Target, the biotin carboxyl carrier protein subunit of acetyl-CoA carboxylase from Flavobacteriales: MITGKYQNTSTAIDDLFISNYLVIKKEDYSITLEKNGVKYNCRLLHFDQENNSVLLKVNGKRVQITLEKQVDSILKKFGISSNSSTDVDQLKAPMPGVVLAIKVKPGDTIKKGDPLVILEAMKMENVLGSPIDGVIESIEVNENDTIEKNTSLIKFEKK

Starting binder, a minibinder of 63 residues: SELEEAYVALPVFEDILYDSWARKMEKGELSEEEKKMHFNFLNGLFIIINRLEKLVKIEEALQ

Predicted starting complex, target first:
Amino acid sequence: MITGKYQNTSTAIDDLFISNYLVIKKEDYSITLEKNGVKYNCRLLHFDQENNSVLLKVNGKRVQITLEKQVDSILKKFGISSNSSTDVDQLKAPMPGVVLAIKVKPGDTIKKGDPLVILEAMKMENVLGSPIDGVIESIEVNENDTIEKNTSLIKFEKK
Amino acid sequence: SELEEAYVALPVFEDILYDSWARKMEKGELSEEEKKMHFNFLNGLFIIINRLEKLVKIEEALQ
Repeated sequence: MITGKYQNTSTAIDDLFISNYLVIKKEDYSITLEKNGVKYNCRLLHFDQENNSVLLKVNGKRVQITLEKQVDSILKKFGISSNSSTDVDQLKAPMPGVVLAIKVKPGDTIKKGDPLVILEAMKMENVLGSPIDGVIESIEVNENDTIEKNTSLIKFEKK
Repeated sequence: SELEEAYVALPVFEDILYDSWARKMEKGELSEEEKKMHFNFLNGLFIIINRLEKLVKIEEALQ
């Protein structure tokens, strides 16, 4: 998604920061952003799905974003409990495709990595595994549905 | 701090990498192992972006 120049494609992350950034250079792992005449060279270096962290460089400085640290920051700032309101609550489609199979039903107990949905995307079968341990609350789609990126596929029970 | 720019950059990288992968798939340039690797990479990136998005919305709602 590109911000500032194509506002109707903005993500919620962009919305939070009141996106005034333009994307003026794009390569697979390197982009240049501009805000108020200031350029920011950004490189995507690494992400670690197991530890929920992403490492970037912005104008040569390492920026590590770790979900646990961001959660701790919110808890400290607002003095709230670390209940399940900050956890993943649904499986969403990562890209457009067709639902080929649904491997679970409401009430099933699942572990992180368990196969939940088989998605046909780019003419190949892709297994969408669970991002969490939990219990299936509801199935939001049917087999053979054509779906778009961000479509809710499965909702998890809050715990 | 550079954190704001990093948050803005992540979904841009996701779109660029999806488009790059899509073009390679159309040209038949990828082995089956590479296809699976690219899907897992994009899916993993998608998941962390969504988790960050939820945190951002929670923080916004608490202000």

The site spanned target strands bearing Ile31, Leu44 and Val54, a helical stretch from Leu67 to Phe78, and loops bearing Pro94, Met95, Met122 and Lys149. The binder met it with two helices. Structures and outcomes alike were computed, and none was measured in an assay. Each step altered the parent, meaning the best binder so far, and only improvements were carried forward.

The sequence with leucine 52 changed to alanine was predicted to bind more loosely. In the second helix, Leu52 had rested against the target's Ile65, whereas alanine met Leu67. The binder's Leu3 also lost Ile65, although its Leu10 reached it. A methyl group probably filled this nonpolar patch less well.

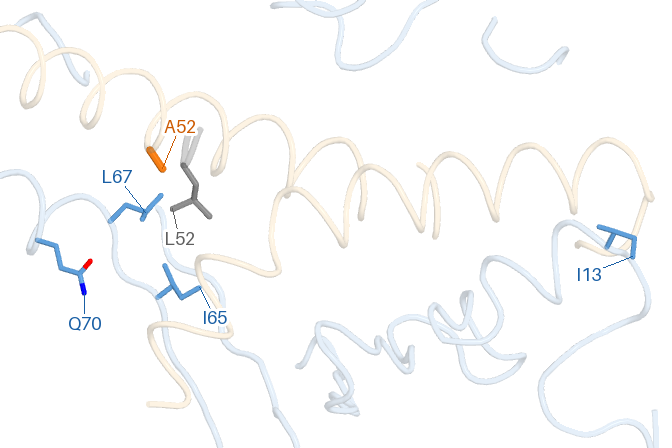
Leucine 52 to alanine, with the old side chain gray, the new one orange, and target residues including Ile65 and Leu67 blue. Only one of the repeated predictions is pictured each time, with dashes for its possible hydrogen bonds; a bond that most other predictions lack is treated as absent in the text.

Together, glutamate 2 to serine and glutamate 53 to leucine pushed predicted binding sharply downward. Glu2, at the start of the first helix, had formed a salt bridge with the target's Lys61, and Glu53 had touched its Ala12. Serine could not supply that charge, but the variant had no reliable placement and neither substitution could be singled out.

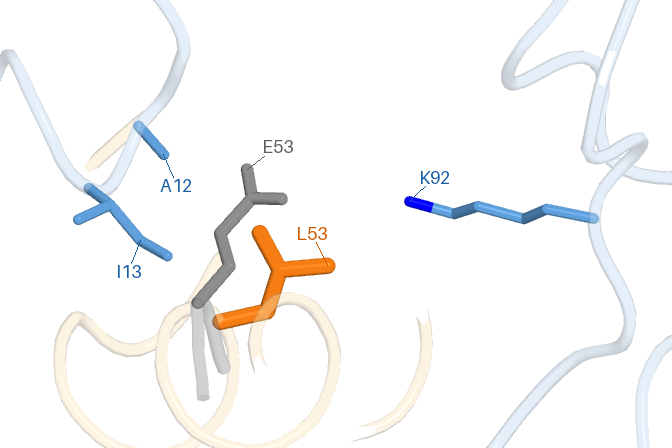
Glutamate 53 to leucine, overlaid on the parent's pose, near target Ala12, Ile13 and Lys92.

In the glutamate 4 to lysine variant, the binder's modelled hold was weaker. Glu4 had hydrogen-bonded to the target's Tyr21 and paired with its Lys35. Lysine put a positive charge beside that same Lys35, and the binder shifted, suggesting that repulsion had replaced attraction.

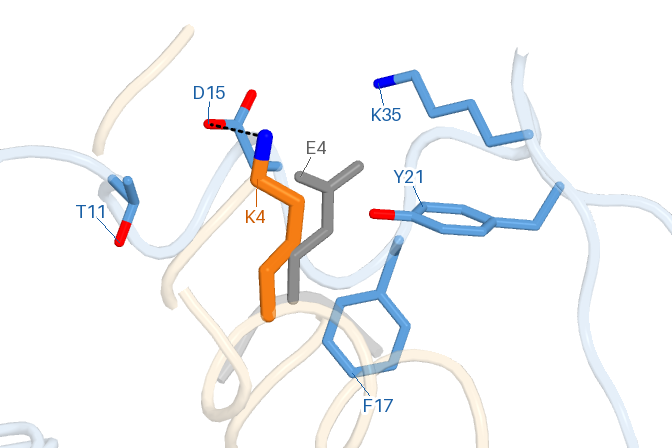
Glutamate 4 to lysine, with target Phe17, Tyr21 and Lys35.

With phenylalanine 13 to serine and leucine 62 to glycine, the computed grip was far looser than before. Phe13 had lain among the target's Tyr29, Ile31, Leu44 and Leu56, while Leu62, near the binder's end, had covered the target's Phe78. Both substitutions removed hydrophobic bulk, a plausible reason why no dependable pose emerged.

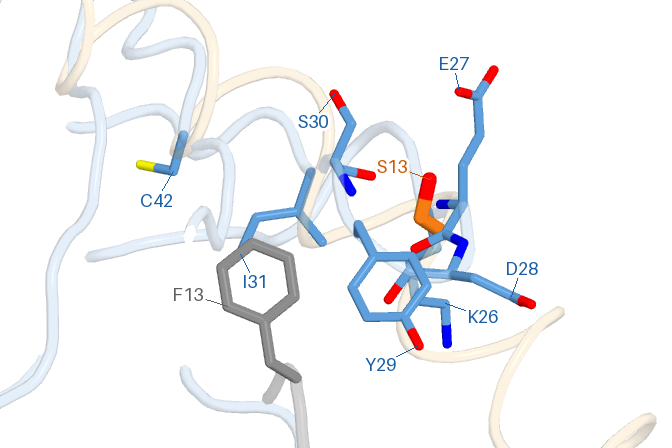
Phenylalanine 13 to serine, overlaid on the parent's pose, with target Tyr29, Ser30, Ile31 and Cys42.

The variant combining isoleucine 16 to tryptophan and leucine 55 to threonine showed poorer predicted binding. Position 16 exchanged the target's Lys26 and Asp28 for Glu27 and Tyr29. Position 55 left the target's Gln70, Val71 and Ile74 for Leu75 and Ile80 as the binder moved. Either the bulky indole or the smaller, more polar threonine could have unsettled the fit.

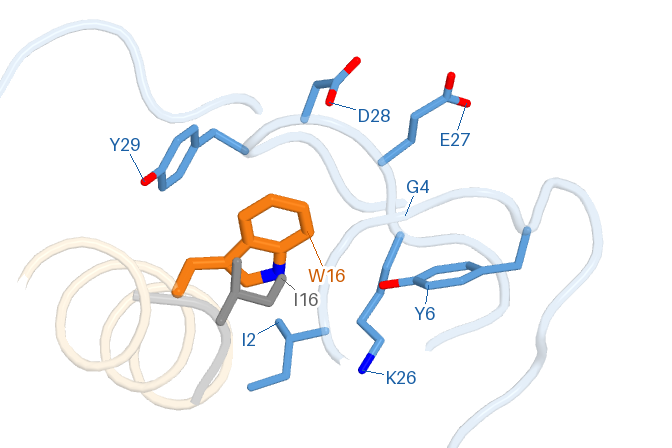
Isoleucine 16 to tryptophan, with target Lys26, Glu27, Asp28 and Tyr29.

Phenylalanine 46 to tryptophan brought a large loss in predicted affinity. From the second helix, Phe46 had fitted between the target's Lys92, Ala93 and Pro94 on one loop and Lys149 and Asn150 on another. Tryptophan kept the first loop and hydrogen-bonded to Asn150, but no longer lay against Lys149. The space apparently suited the smaller ring.

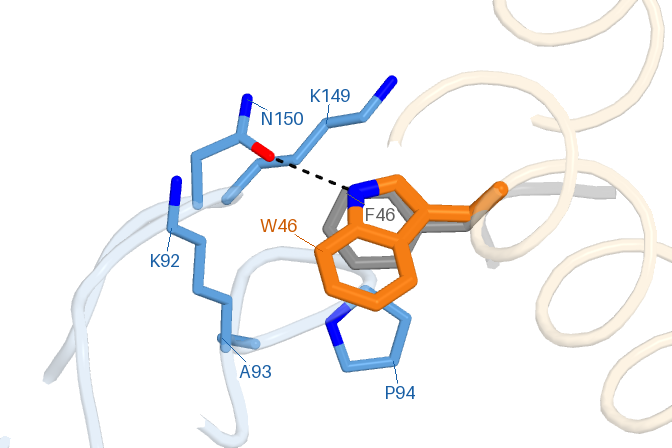
Phenylalanine 46 to tryptophan, with target Lys92, Ala93, Pro94, Lys149 and Asn150.

The sequence carrying tyrosine 18 to valine was predicted to bind much more loosely. Tyr18 had reached from the first helix to the target's Met95 and Met122, but valine only grazed Met122. Methionine packs well against aromatic rings, and the short, branched replacement probably lacked the necessary reach.

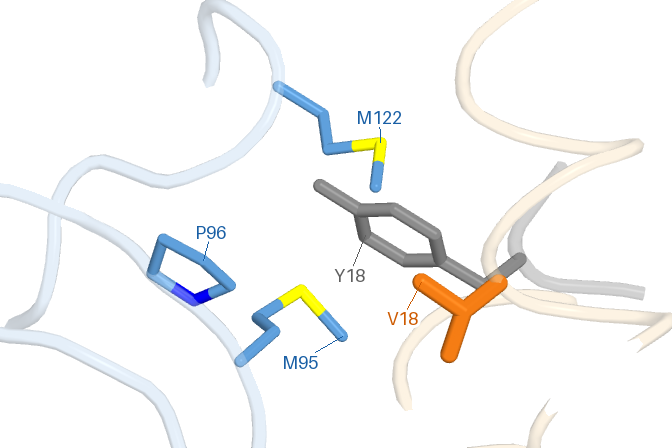
Tyrosine 18 to valine, with target Met95, Pro96 and Met122.

Phenylalanine 13 to isoleucine, paired with phenylalanine 41 to tyrosine, pushed predicted binding upward, and this variant became the parent. Ile13 touched fewer residues but kept the target's Tyr29, Ile31 and Leu44. Tyr41 retained the target's Phe47 and added Tyr29. Position 13 evidently tolerated a smaller side chain that remained hydrophobic, although the gain could not be assigned to either substitution alone.

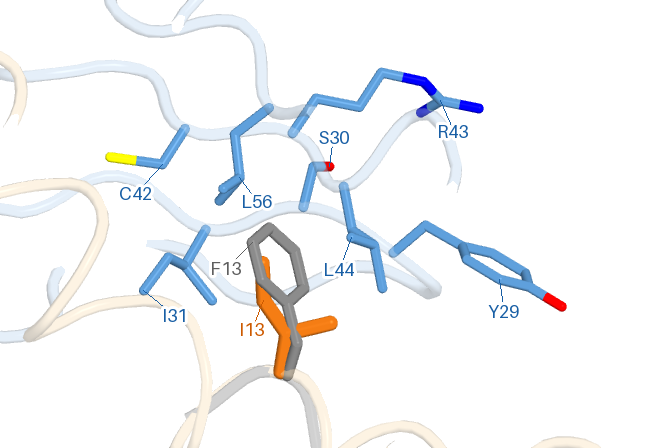
Phenylalanine 13 to isoleucine, with target Tyr29, Ile31, Leu44 and Leu56.

In the variant with lysine 36 to arginine and isoleucine 47 to tyrosine, the modelled hold was weaker. Both original residues had made only glancing contact. Arg36 now lay against the target's Met124 and hydrogen-bonded to its Glu125 backbone, while Tyr47 reached its Val88 and Pro131. These added contacts did not explain the decline, though the binder's Tyr7 and Leu17 lost some packing elsewhere.

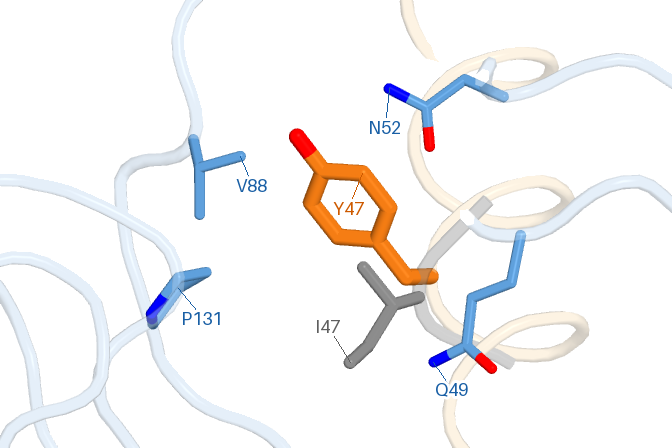
Isoleucine 47 to tyrosine, with target Gln49, Asn52, Val88 and Pro131.

With isoleucine 47 to tyrosine and arginine 51 to glutamate, the computed grip was far looser. Ile47 had only brushed the target's Gln49, but Arg51 had hydrogen-bonded to its Asn52 and lain along Leu67 and Val88. Glutamate reversed the charge and removed a hydrogen-bond donor. No trustworthy pose remained to show how much each change mattered.

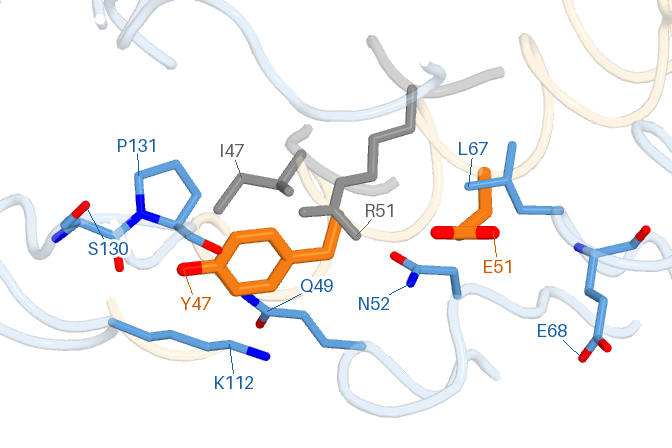
Arginine 51 to glutamate and isoleucine 47 to tyrosine, overlaid on the parent's pose, with target Gln49, Asn52, Leu67 and Pro131.

The glutamate 14 to phenylalanine variant showed better predicted binding and became the parent. Glu14, in the first helix, had formed a salt bridge with the target's Lys149, and phenylalanine packed against that lysine instead. Covering its hydrocarbon stem may have been worth more than the ion pair, particularly with the binder's Asp15 still available to meet the charge.

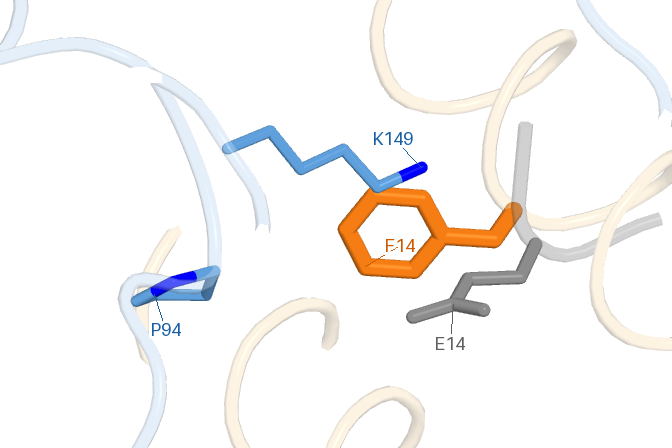
Glutamate 14 to phenylalanine, with target Pro94 and Lys149.

Leucine 45 to glycine, together with leucine 55 to isoleucine, gave a large loss in predicted affinity. Leu45 had covered the target's Leu44 and Phe47, whereas glycine scarcely met Phe47. Ile55 kept the target's Val71 and Ile74, trading Gln70 for Leu67. Glycine, which removes packing and destabilizes helices, seemed the likelier cause, but this step did not isolate it.

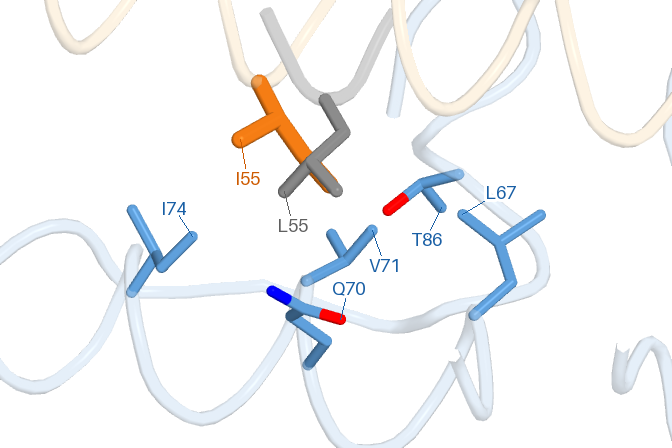
Leucine 55 to isoleucine, with target Leu67, Gln70, Val71 and Ile74.

The sequence containing valine 8 to lysine and lysine 35 to leucine was predicted to bind more loosely. Val8 had sat against the target's Tyr21 and Leu33. Lysine left both, only skimming Asp15 and Phe17 in a shifted pose, while binder position 35 kept the target's Met124. A charge was probably ill suited to the nonpolar seat at position 8.

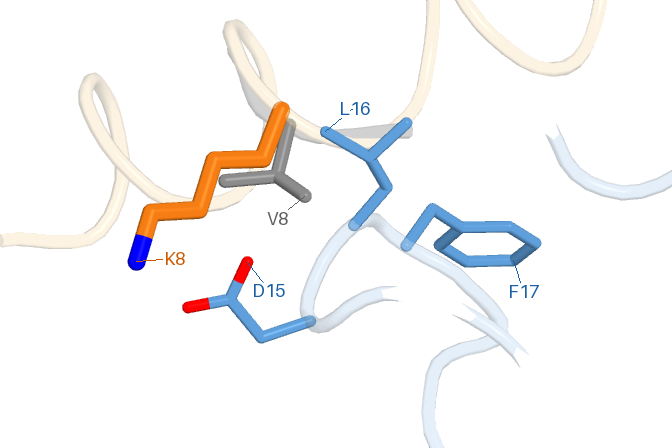
Valine 8 to lysine, with the parent overlaid on the new pose, near target Asp15, Leu16 and Phe17.

Glutamate 2 to lysine and valine 8 to aspartate pushed predicted binding steeply downward. Lys2 faced the target's Lys61 with a like charge where a salt bridge had been. Asp8 lost the target's Tyr21 and hardly reached Leu33, and the binder moved. Charges of both signs had now fared poorly at position 8, though each came with another substitution.

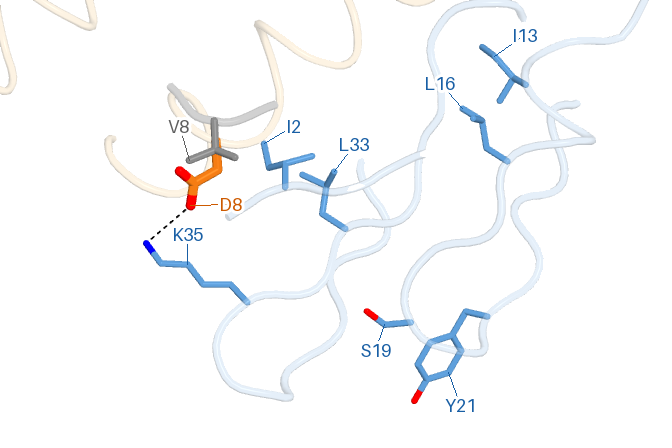
Valine 8 to aspartate, with target Tyr21, Leu33 and Lys35.

In the glutamate 5 to alanine variant, the modelled hold was weaker. Glu5 had lain against the target's Tyr21 and Tyr40, and alanine retained only Tyr40. The binder's Glu2 also lost its salt bridge. The longer side chain probably helped seat this end of the first helix.

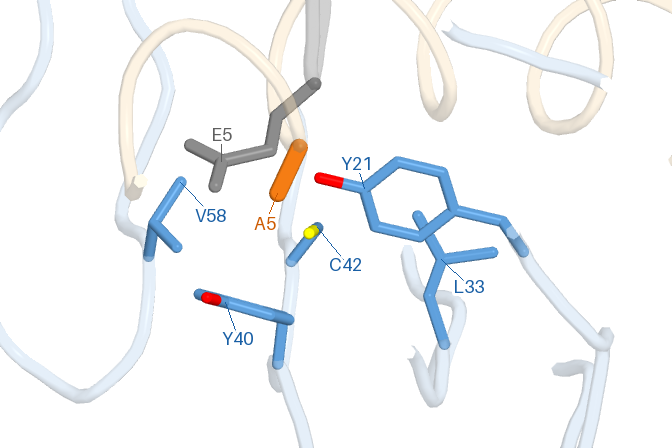
Glutamate 5 to alanine, with target Tyr21, Tyr40 and Cys42.

With leucine 45 to alanine, the computed grip was far looser than before. Alanine lost the target's Leu44 and made only faint contact with Phe47. The pose shifted, and the binder's Leu10 left Leu44 too. Since alanine favors helices, missing hydrophobic bulk was the likely cause, which would also account for the earlier glycine result.

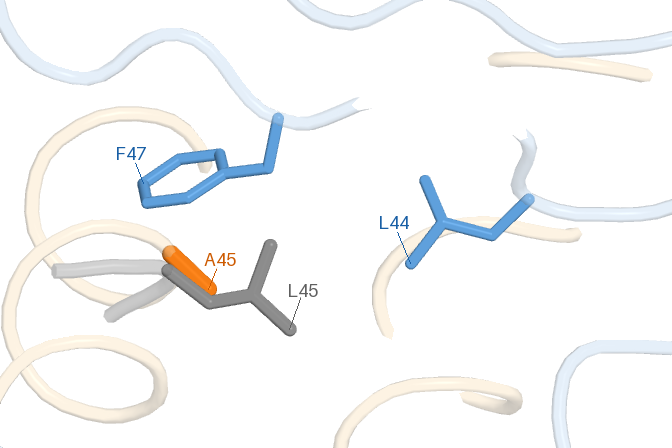
Leucine 45 to alanine, with target Leu44 and Phe47.

The methionine 25 to alanine variant showed better predicted binding and became the parent. Late in the first helix, alanine still touched the target's Met122, as methionine had. The binder's Glu26 gained a salt bridge to the target's Lys123, its Lys35 hydrogen-bonded to that residue's backbone, and its Tyr18 reached the target's Pro96. Less bulk may have let the target loop settle more favorably.

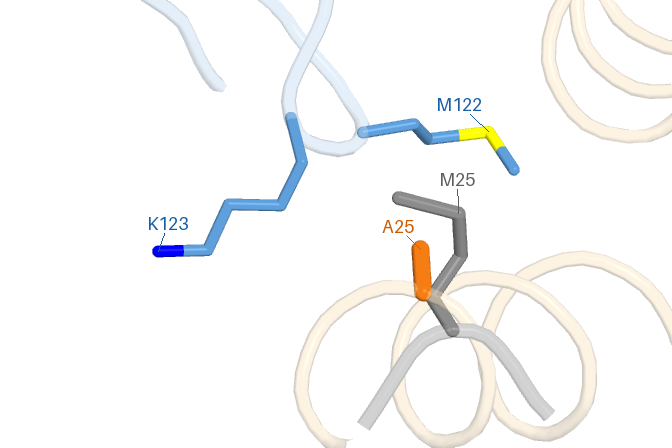
Methionine 25 to alanine, with target Met122 and Lys123.

Arginine 51 to glutamate, on its own, gave a loss in predicted affinity. In this parent, Arg51 had hydrogen-bonded to the target's Asn52, Thr86 and Pro131 backbone and formed a salt bridge with Asp87. Glutamate packed against the target's Leu67 and Val88 but lost those bonds and set a negative charge near Asp87. That probably outweighed removing arginine's positive charge from beside the target's Lys112.

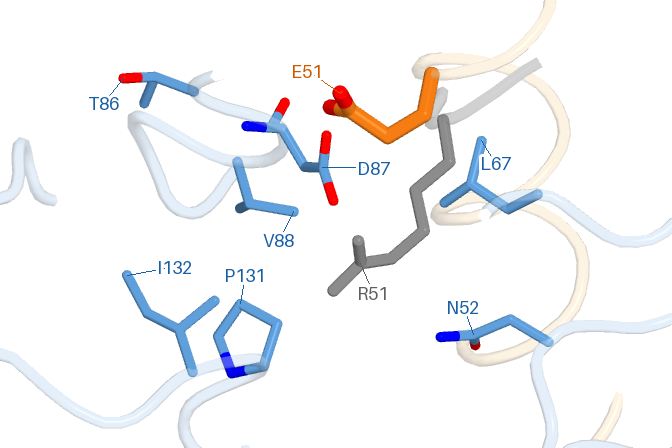
Arginine 51 to glutamate, with target Asn52, Thr86, Asp87 and Pro131.

The best design carried phenylalanine 13 to isoleucine, glutamate 14 to phenylalanine, methionine 25 to alanine and phenylalanine 41 to tyrosine. It was predicted to bind far better than the starting binder, with a confidently modelled interface.

Final binder: SELEEAYVALPVIFDILYDSWARKAEKGELSEEEKKMHFNYLNGLFIIINRLEKLVKIEEALQ

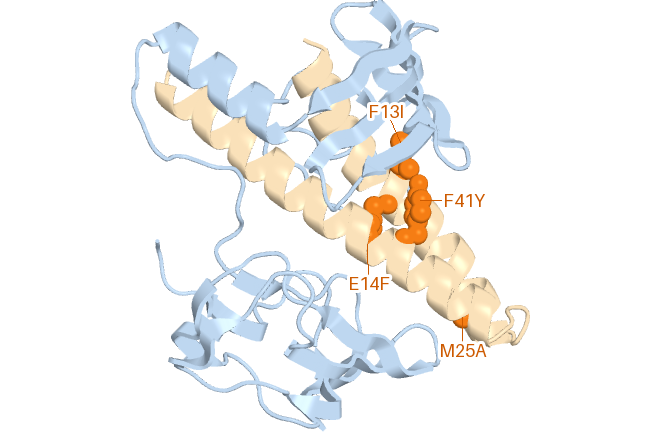
The final complex, with the target pale blue, the binder pale orange and the substituted side chains as orange spheres.

Against this target, the predictions favored well-fitted hydrophobic side chains at the core: Leu45 over the target's Leu44 and Phe47, Phe46 beside its Pro94, Tyr18 against its Met95, and Leu52 near its Ile65 and Leu67. They also favored phenylalanine at binder position 14 and a small residue at 25. Paired substitutions suggested, less firmly, nonpolar residues at 8 and 13, tyrosine at 41 and leucine at 55.

Among charged residues, the predictions favored Arg51 near the target's Asp87, Glu4 near its Lys35, Glu5 against its tyrosines and, tentatively, Glu2 near its Lys61. They disfavored shrinking positions 18, 45 or 52, enlarging 46, charging 8, or reversing the charge at 4 or 51. Added contacts did not reliably improve predicted binding, and side chains that matched the space and the nearby charge generally fared best.